Designing an antibody against an autophagy-related protein

The target is an autophagy-related protein from a viral metagenome: MFSRSKSSKSSSASMTKEFKERVPLEERKQQSKNILTKYPTSVPIYIDSSSMSKVIDKPKFVIPDGFTIGQLMISIRMRMKMNPATALFIFIDNHLIPVTKVISSMYESHKDEDGFMYICCSEENTFG

The starting antibody Fv, numbered sequentially along each chain: VH: QVQLKQSDAELVKPGASVKISCKASGYTSTSRGIHWVKQKPEQGLDWIGYIISKFDVIKYNEKFKDKVTLTADKSSSTASMHLNSLTSEDSAVYFCKRYINVIDYWGQGTTLTVSS VL: DILMTQSHKFMSTSVGDRVSITCKASQDINVYLAWYQQKPGRSPKVLIYSATNRHTGVPDRFTGSGSGTDFTLTISNVQSEDLTDYFCQQTHVYPLTFGVGTKLELK

Computed backbone of the complex, before any changes:
Amino acid sequence: MFSRSKSSKSSSASMTKEFKERVPLEERKQQSKNILTKYPTSVPIYIDSSSMSKVIDKPKFVIPDGFTIGQLMISIRMRMKMNPATALFIFIDNHLIPVTKVISSMYESHKDEDGFMYICCSEENTFG
Amino acid sequence: QVQLKQSDAELVKPGASVKISCKASGYTSTSRGIHWVKQKPEQGLDWIGYIISKFDVIKYNEKFKDKVTLTADKSSSTASMHLNSLTSEDSAVYFCKRYINVIDYWGQGTTLTVSS
Amino acid sequence: DILMTQSHKFMSTSVGDRVSITCKASQDINVYLAWYQQKPGRSPKVLIYSATNRHTGVPDRFTGSGSGTDFTLTISNVQSEDLTDYFCQQTHVYPLTFGVGTKLELK
Repeated sequence: MFSRSKSSKSSSASMTKEFKERVPLEERKQQSKNILTKYPTSVPIYIDSSSMSKVIDKPKFVIPDGFTIGQLMISIRMRMKMNPATALFIFIDNHLIPVTKVISSMYESHKDEDGFMYICCSEENTFG
Repeated sequence: QVQLKQSDAELVKPGASVKISCKASGYTSTSRGIHWVKQKPEQGLDWIGYIISKFDVIKYNEKFKDKVTLTADKSSSTASMHLNSLTSEDSAVYFCKRYINVIDYWGQGTTLTVSS
Repeated sequence: DILMTQSHKFMSTSVGDRVSITCKASQDINVYLAWYQQKPGRSPKVLIYSATNRHTGVPDRFTGSGSGTDFTLTISNVQSEDLTDYFCQQTHVYPLTFGVGTKLELK
């Protein structure tokens, strides 16, 4: 559950791309399966912070599936110790997601084939 | 619509075995499993275990691991709980339930009476 | 195993009152708690998930609060159909564990 970021190798590359290239699909599937079978109401989420001013140390999150996007954003802000004045925007499949959406409503349809739901963070609303 | 239909009530003798079934309809395949819960009058609820067909994973509460065997048949969307070596302590209402999209869907319950 | 304790097995109230049912976990379970209502002869019905979130279709007189180890279900403006059993369940780790329940009765 505790992991260290490897983003120091590629400052301009996606964290998601690096993770998928470094860890084979079957190993990623096993990682997400372990989370889903161990935690009764939590889902595996991967936070890609490569577009942020600093990189998150532990990009894999175990999140209550009843959280809203707004509650996830609070968790991300806390993990990254973000300045309250800094904007945070959440994207899934390149779409900005409303803060009132519940994680579970999106997980089954937006999870990757490896079982992680990949979420991109940005300080700007650039998809728009 | 998600529905869980359980098998009918059972009256059985001590030492026998019984199979309680739970047929799921509607939303039948998820990353979550079918859970089983025991409820005795005035003693509350005990979680028995789960089976996740998608992952071929079964997990038991330690309390029930020698009493219960969980199985699932994907073709009929049916989960089953087999209880062995029945005693009066096994008399209870047994529920199956499924957790989908933060919603718990419960079967109607199956009453098991073990009497001499 | 995480022990879930509801300190009152029975609570008396009147229609129109406000009542609070408590649940205490033996260790930190963050917000991983659900509240259930169960009427006699019926299956449990989820009221609150993730400690504070009302399930779809649950009247807003039901409010969940708390995190960590101390949790409360508050029913404002109690209705006659609310006079039944309530229990909590931790959803943090396996084995899943339940409180023994609190029966809400007419005073």

All structures and binding effects described here are computed predictions, and none has been measured.

1. Heavy-chain Val57 rests against target Thr37. What comes of changing valine 57 to tyrosine? Predicted affinity is far lower, and the starting design remains the current lead. The variant cannot be placed reliably on the target, so its contacts are unknown. A large ring may not fit this close to the target's helix.

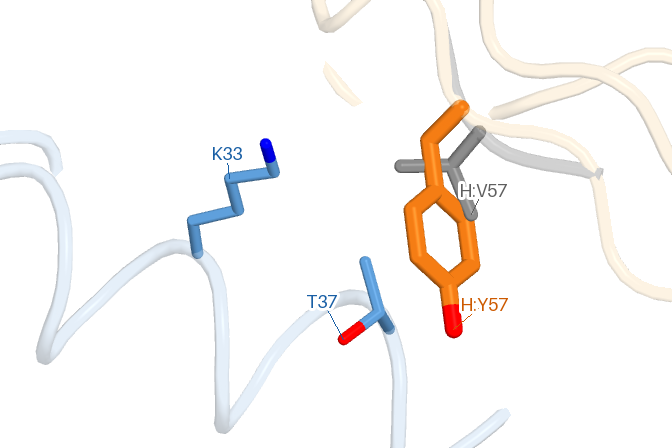
Heavy-chain valine 57 to tyrosine near target Lys33 and Thr37, with the old side chain gray, the new one orange and target residues blue. The close-ups each come from a single predicted structure, whose polar contacts are dashed; the text follows the consensus of the predictions, so the two can differ.

2. Light-chain Tyr49, a framework residue, lies against target Gly66. How does tyrosine 49 to aspartate fare? The design ranks far worse and is dropped. No dependable binding position emerges. Glycine leaves the backbone open for a flat ring to cover, and a short, charged side chain is probably a poor replacement.

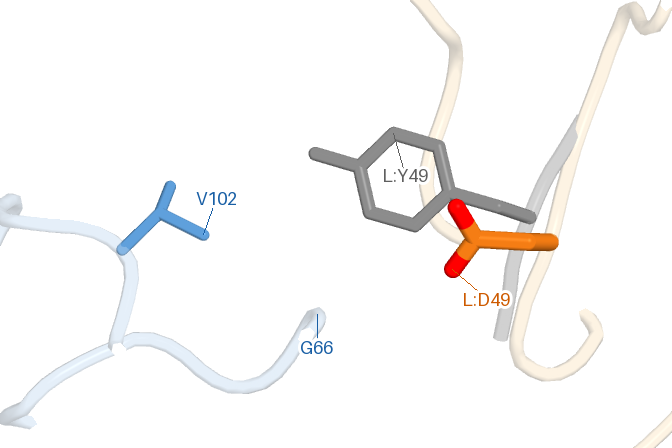
Light-chain tyrosine 49 to aspartate, overlaid on the earlier pose, with target Gly66 and Val102.

3. Heavy-chain Ser31 touches target Leu36 and hydrogen-bonds to Glu108, while heavy-chain Asn101 hydrogen-bonds to target Ser104 and the Ser105 backbone. What if serine 31 to phenylalanine is paired with asparagine 101 to tyrosine? Predicted affinity is lower, so neither is kept. Phe31 retains only the Leu36 contact. Tyr101 lies against target Asp65, Ser104, Tyr107 and Glu108, hydrogen-bonding to the last. The added surface may not repay the original hydrogen bonds, though neither substitution can be blamed alone.

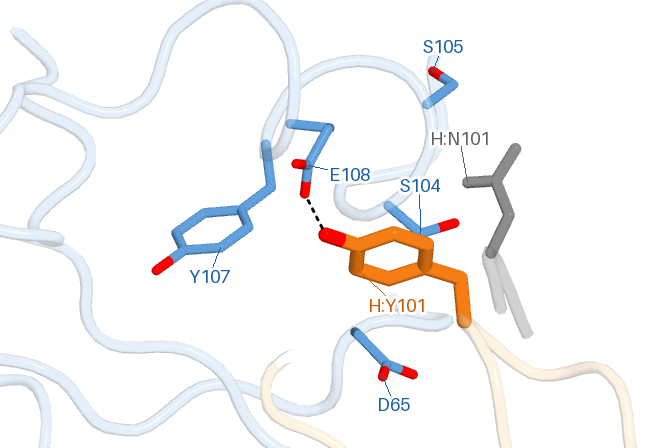
Heavy-chain asparagine 101 to tyrosine among target Asp65, Ser104, Ser105, Tyr107 and Glu108.

4. Light-chain Tyr94, in CDR-L3, leans on target Lys38 and Pro40. What does tyrosine 94 to histidine do? The variant ranks far worse and is discarded. Its placement is too uncertain to read contacts from. One possibility is that the more polar histidine ring suits the nonpolar face of Pro40 poorly.

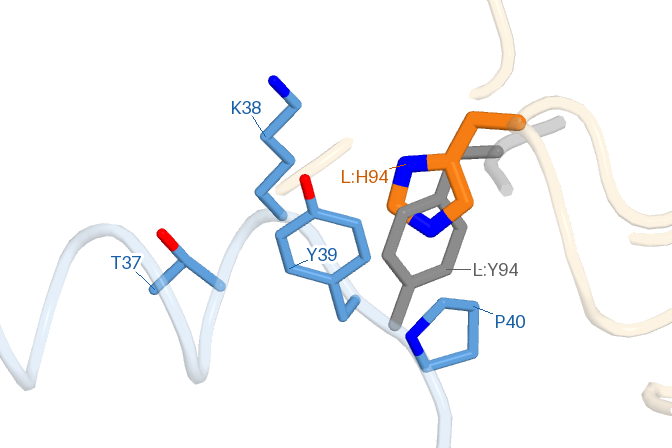
Light-chain tyrosine 94 to histidine, overlaid on the earlier pose, with target Thr37 through Pro40.

5. Light-chain Asn53, in CDR-L2, hydrogen-bonds to the backbone of target Gly66. Where does asparagine 53 to phenylalanine leave the design? Its predicted affinity is lower, and Asn53 stays. Phe53 meets target Gln71 instead. The ring cannot make the old hydrogen bond, and its new contact apparently falls short of compensating.

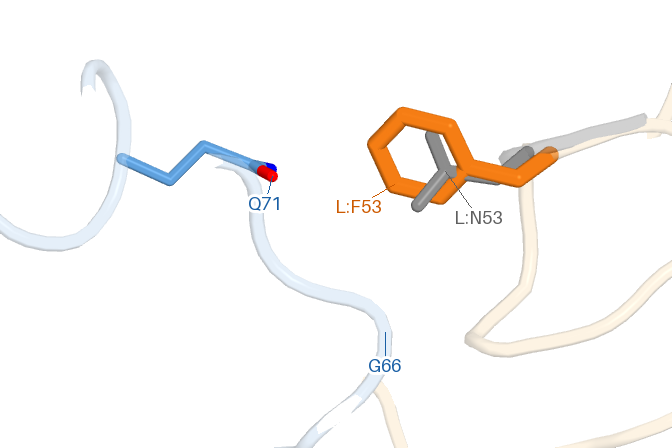
Light-chain asparagine 53 to phenylalanine beside target Gly66 and Gln71.

6. Light-chain Val93 only grazes target Pro40. What follows from valine 93 to leucine? The design ranks about the same, so the current lead stands. Leu93 brushes target Tyr39 and Pro40, which suggests that the longer side chain buries too little extra surface to matter.

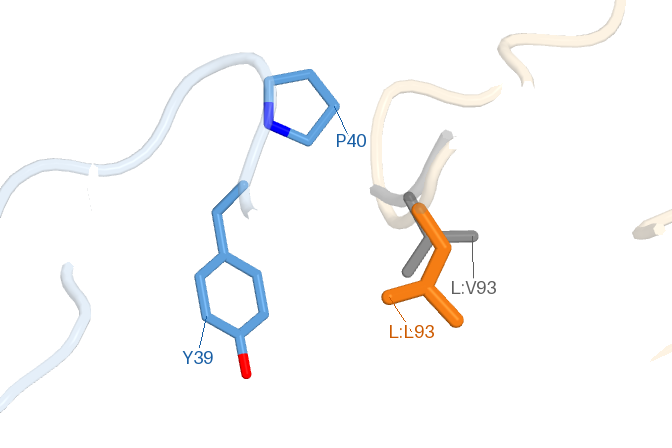
Light-chain valine 93 to leucine beside target Tyr39 and Pro40.

7. Heavy-chain Ser31, in CDR-H1, touches target Leu36 and hydrogen-bonds to Glu108 through both backbone and side chain. How does serine 31 to aspartate compare? Predicted affinity is higher, and this design becomes the current lead. Asp31 keeps the Leu36 contact and forms a salt bridge with target Lys111. That attraction seems to outweigh both the lost hydrogen bonds and the nearby negative charge of Glu108.

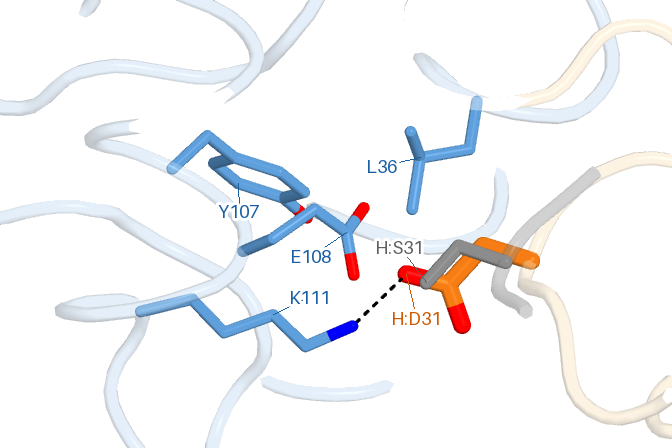
Heavy-chain serine 31 to aspartate among target Leu36, Tyr107, Glu108 and Lys111.

8. Heavy-chain Val57, in CDR-H2, still rests against target Thr37. What is the effect of valine 57 to serine? Predicted affinity is essentially unchanged, and valine is retained. Ser57 just skims Thr37, while light-chain Thr91 gains a backbone hydrogen bond to target Thr41. Taken with round 1, this suggests that the position tolerates shrinking more readily than added bulk.

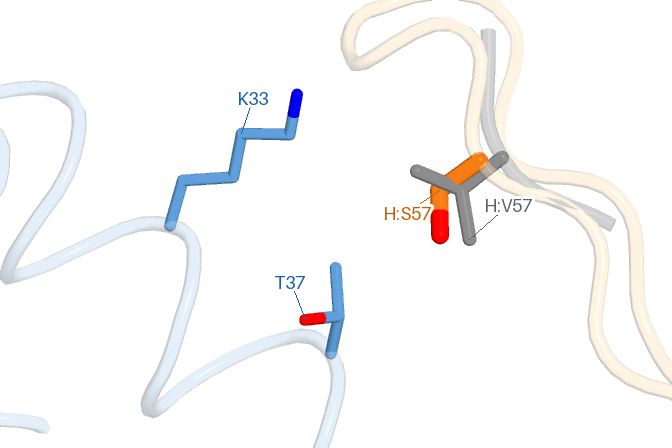
Heavy-chain valine 57 to serine near target Lys33 and Thr37.

9. Heavy-chain Arg32 hydrogen-bonds to the backbone of target Leu36, Tyr39, Pro40 and Ser42 and forms a salt bridge with Asp65. Both it and light-chain Thr91 touch target Thr41. What happens with heavy-chain arginine 32 to phenylalanine plus light-chain threonine 91 to isoleucine? The pair ranks far worse and is set aside. No trustworthy complex is predicted. Losing arginine's polar network is a likely cause, but the round does not separate the two substitutions.

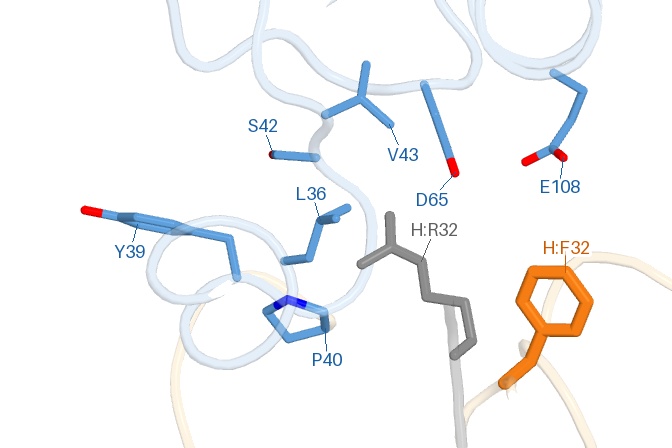
Heavy-chain arginine 32 to phenylalanine, overlaid on the earlier pose, with target residues including Leu36, Tyr39, Pro40, Ser42 and Asp65.

10. Heavy-chain Tyr50 hydrogen-bonds to the backbone of target Thr37, and light-chain Tyr32 hydrogen-bonds to target Ser42 while covering Pro64. How do heavy-chain tyrosine 50 to phenylalanine and light-chain tyrosine 32 to phenylalanine fare together? Predicted affinity is lower, so both tyrosines stay. Phe32 still covers Pro64, Phe50 hardly reaches Thr37, and both hydrogen bonds vanish. At least one of the hydroxyl groups probably matters.

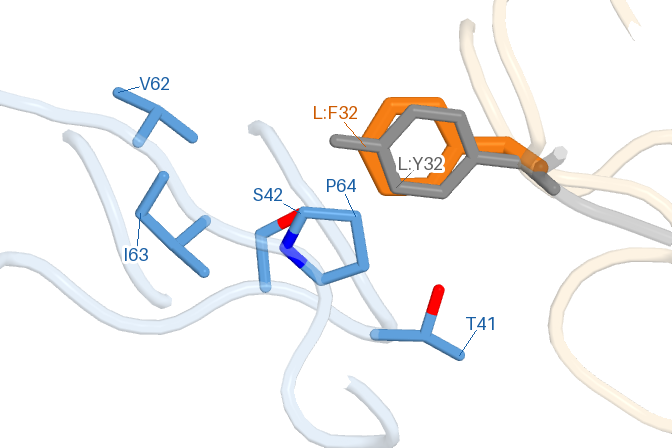
Light-chain tyrosine 32 to phenylalanine near target Thr41, Ser42 and Val62 through Pro64.

11. Heavy-chain Ile52 makes a glancing contact with target Thr37. What does isoleucine 52 to methionine bring? The design ranks worse and is not kept. Met52 merely brushes target Leu36 and Thr37. Heavy-chain Ser29 and Thr30 pick up target Glu108, but heavy-chain Asp31 loses its Leu36 contact and Lys111 salt bridge. The branched isoleucine may help position the neighboring CDR-H1 loop.

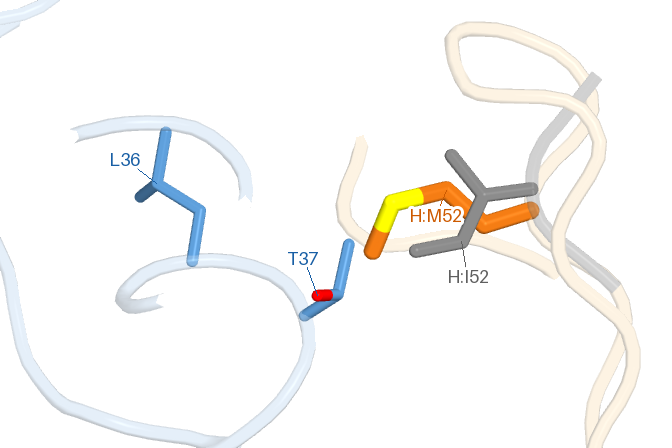
Heavy-chain isoleucine 52 to methionine beside target Leu36 and Thr37.

12. Heavy-chain Tyr27 only just reaches target Glu108. How does the design respond to tyrosine 27 to phenylalanine? Predicted affinity is lower, leaving the current lead in place. Phe27 has no consistent target contact. Heavy-chain Asp31 also loses its contact with target Leu36, and heavy-chain Arg32 its bond to the target Pro40 backbone, so the cost may come from a shift in CDR-H1.

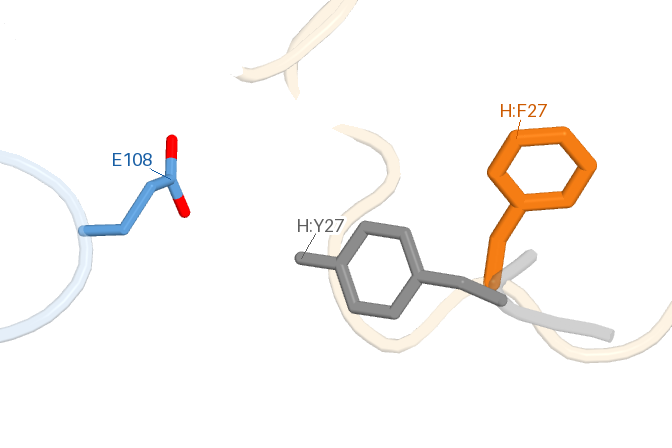
Heavy-chain tyrosine 27 to phenylalanine near target Glu108.

13. Heavy-chain Val102, in CDR-H3, sits against target Asp65. What results from valine 102 to serine? The variant ranks far worse and is dropped. Ser102 hydrogen-bonds to target Ser104, while heavy-chain Asn101 loses its own bond to that residue and light-chain Tyr32 loses its bond to target Ser42. A small polar side chain may give up useful packing and compete for its neighbor's partner.

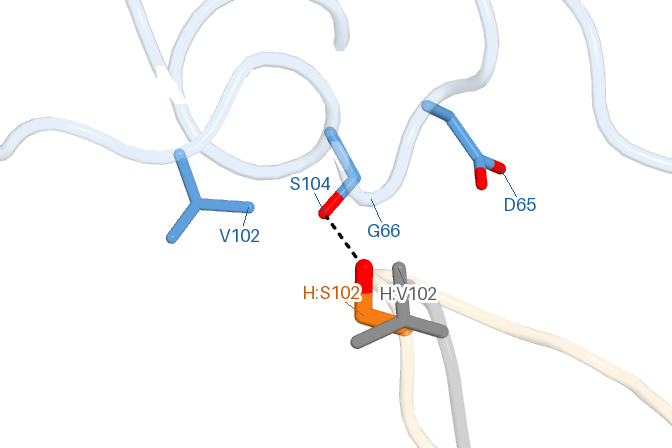
Heavy-chain valine 102 to serine among target Asp65, Gly66, Val102 and Ser104.

14. Light-chain Tyr94 still leans on target Lys38 and Pro40. What does tyrosine 94 to proline do? The design ranks better and takes over as the current lead. Pro94 touches only Pro40, which heavy-chain Tyr50 now also meets, and light-chain His92 settles against target Tyr39. Heavy-chain Arg32 gives up its bonds to the target Leu36 and Tyr39 backbone. Unlike histidine, a compact, rigid, nonpolar proline may let the surrounding residues close around this target loop.

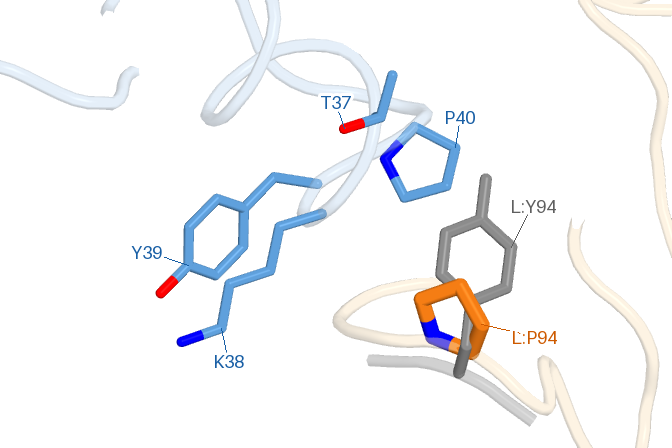
Light-chain tyrosine 94 to proline with target Thr37 through Pro40.

15. Heavy-chain Phe55 lies across target Lys33 and Leu36. How does phenylalanine 55 to isoleucine compare? Predicted affinity is lower, and phenylalanine stays. Ile55 holds only Leu36, although heavy-chain Asp56 and Val57 now reach Lys33. The broad ring probably spans this turn of the target's helix better than a smaller, branched side chain can.

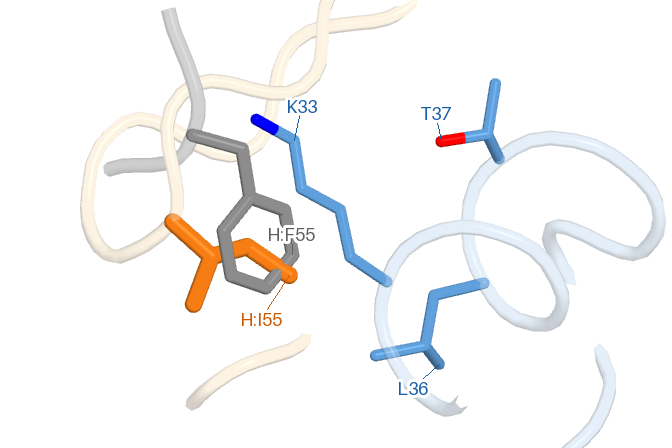
Heavy-chain phenylalanine 55 to isoleucine beside target Lys33, Leu36 and Thr37.

16. Heavy-chain Val102 still sits against target Asp65. What comes of valine 102 to tyrosine? The variant ranks about level with the current lead and is not adopted. Tyr102 contacts the target's Gly66, Val102 and Ser104, and the light chain gains contacts with target Phe67 and Gln71. Alongside round 13, this suggests that the position needs some nonpolar bulk, but that valine supplies enough.

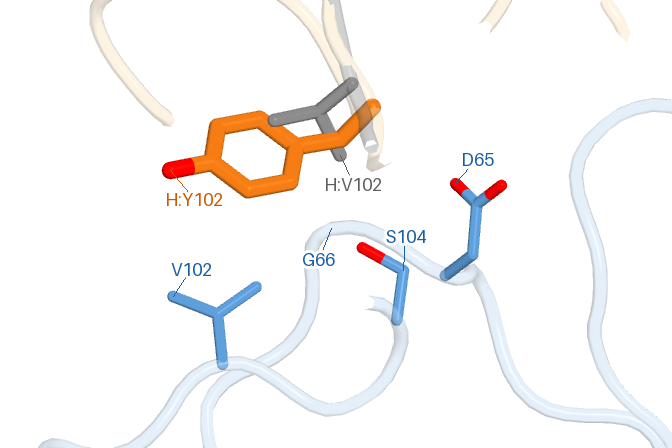
Heavy-chain valine 102 to tyrosine among target Asp65, Gly66, Val102 and Ser104.

17. Heavy-chain Thr30 has no lasting target contact, and heavy-chain Asp31 forms a salt bridge with target Lys111. What if threonine 30 to serine is combined with aspartate 31 to histidine? Predicted affinity is higher, and both are carried forward. Ser30 likewise stays clear of the target, while His31 trades the salt bridge for contact with target Leu36 and Tyr107. Heavy-chain Arg32 gains contact with target Thr41, and heavy-chain Lys54 no longer sits near the like charge of Lys111. Better packing and less repulsion could explain the gain, though neither substitution is tested alone.

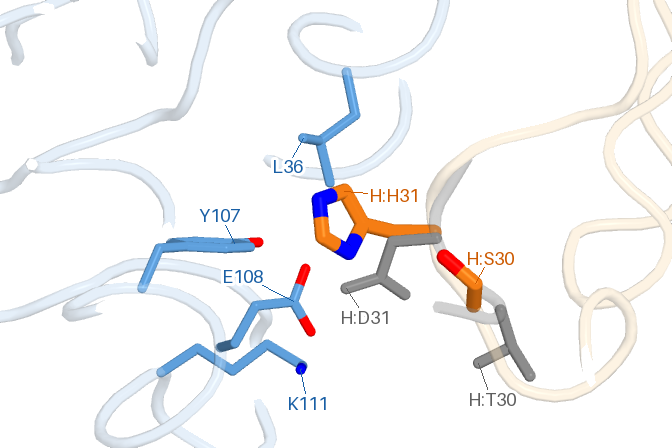
Heavy-chain threonine 30 to serine and aspartate 31 to histidine with target Leu36, Tyr107, Glu108 and Lys111.

The best design overall comes from round 17 and ranks far better than the start. Its net substitutions are heavy-chain threonine 30 to serine, heavy-chain serine 31 to histidine and light-chain tyrosine 94 to proline, and its interface is predicted with confidence.

Its sequence: VH: QVQLKQSDAELVKPGASVKISCKASGYTSSHRGIHWVKQKPEQGLDWIGYIISKFDVIKYNEKFKDKVTLTADKSSSTASMHLNSLTSEDSAVYFCKRYINVIDYWGQGTTLTVSS VL: DILMTQSHKFMSTSVGDRVSITCKASQDINVYLAWYQQKPGRSPKVLIYSATNRHTGVPDRFTGSGSGTDFTLTISNVQSEDLTDYFCQQTHVPPLTFGVGTKLELK

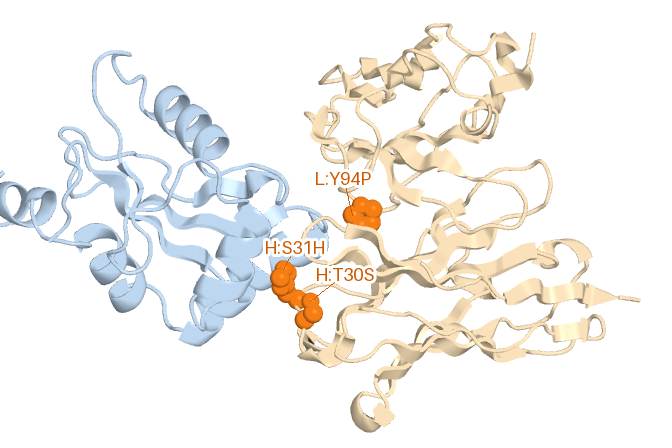
The whole final complex, with the target pale blue, the binder pale orange and side chains that differ from the start as orange spheres.

The predictions favor a binder that surrounds the target from Leu36 to Ser42 and also holds Pro64 to Phe67. Heavy-chain Arg32 links these stretches through backbone hydrogen bonds and a salt bridge to target Asp65, joined by heavy-chain Tyr99, which is never varied. The favored designs keep hydrogen-bonding side chains at heavy-chain Tyr50 and Asn101 and light-chain Tyr32 and Asn53. Of all these polar residues, only Asn53 is tested alone.

For packing, the predictions prefer aromatic rings at heavy-chain 55 and light-chain 49, proline at light-chain 94 against target Pro40, a small residue at heavy-chain 57, and valine or tyrosine at heavy-chain 102. Heavy-chain 31 can use aspartate to reach target Lys111, though histidine against target Leu36 and Tyr107, together with heavy-chain Ser30, ranks better.

They argue against tyrosine at heavy-chain 57, serine at heavy-chain 102, aspartate at light-chain 49, histidine at light-chain 94, and trading hydrogen bonds for nonpolar bulk. They also favor keeping heavy-chain Tyr27 and Ile52, which scarcely meet the target but appear to support residues that do.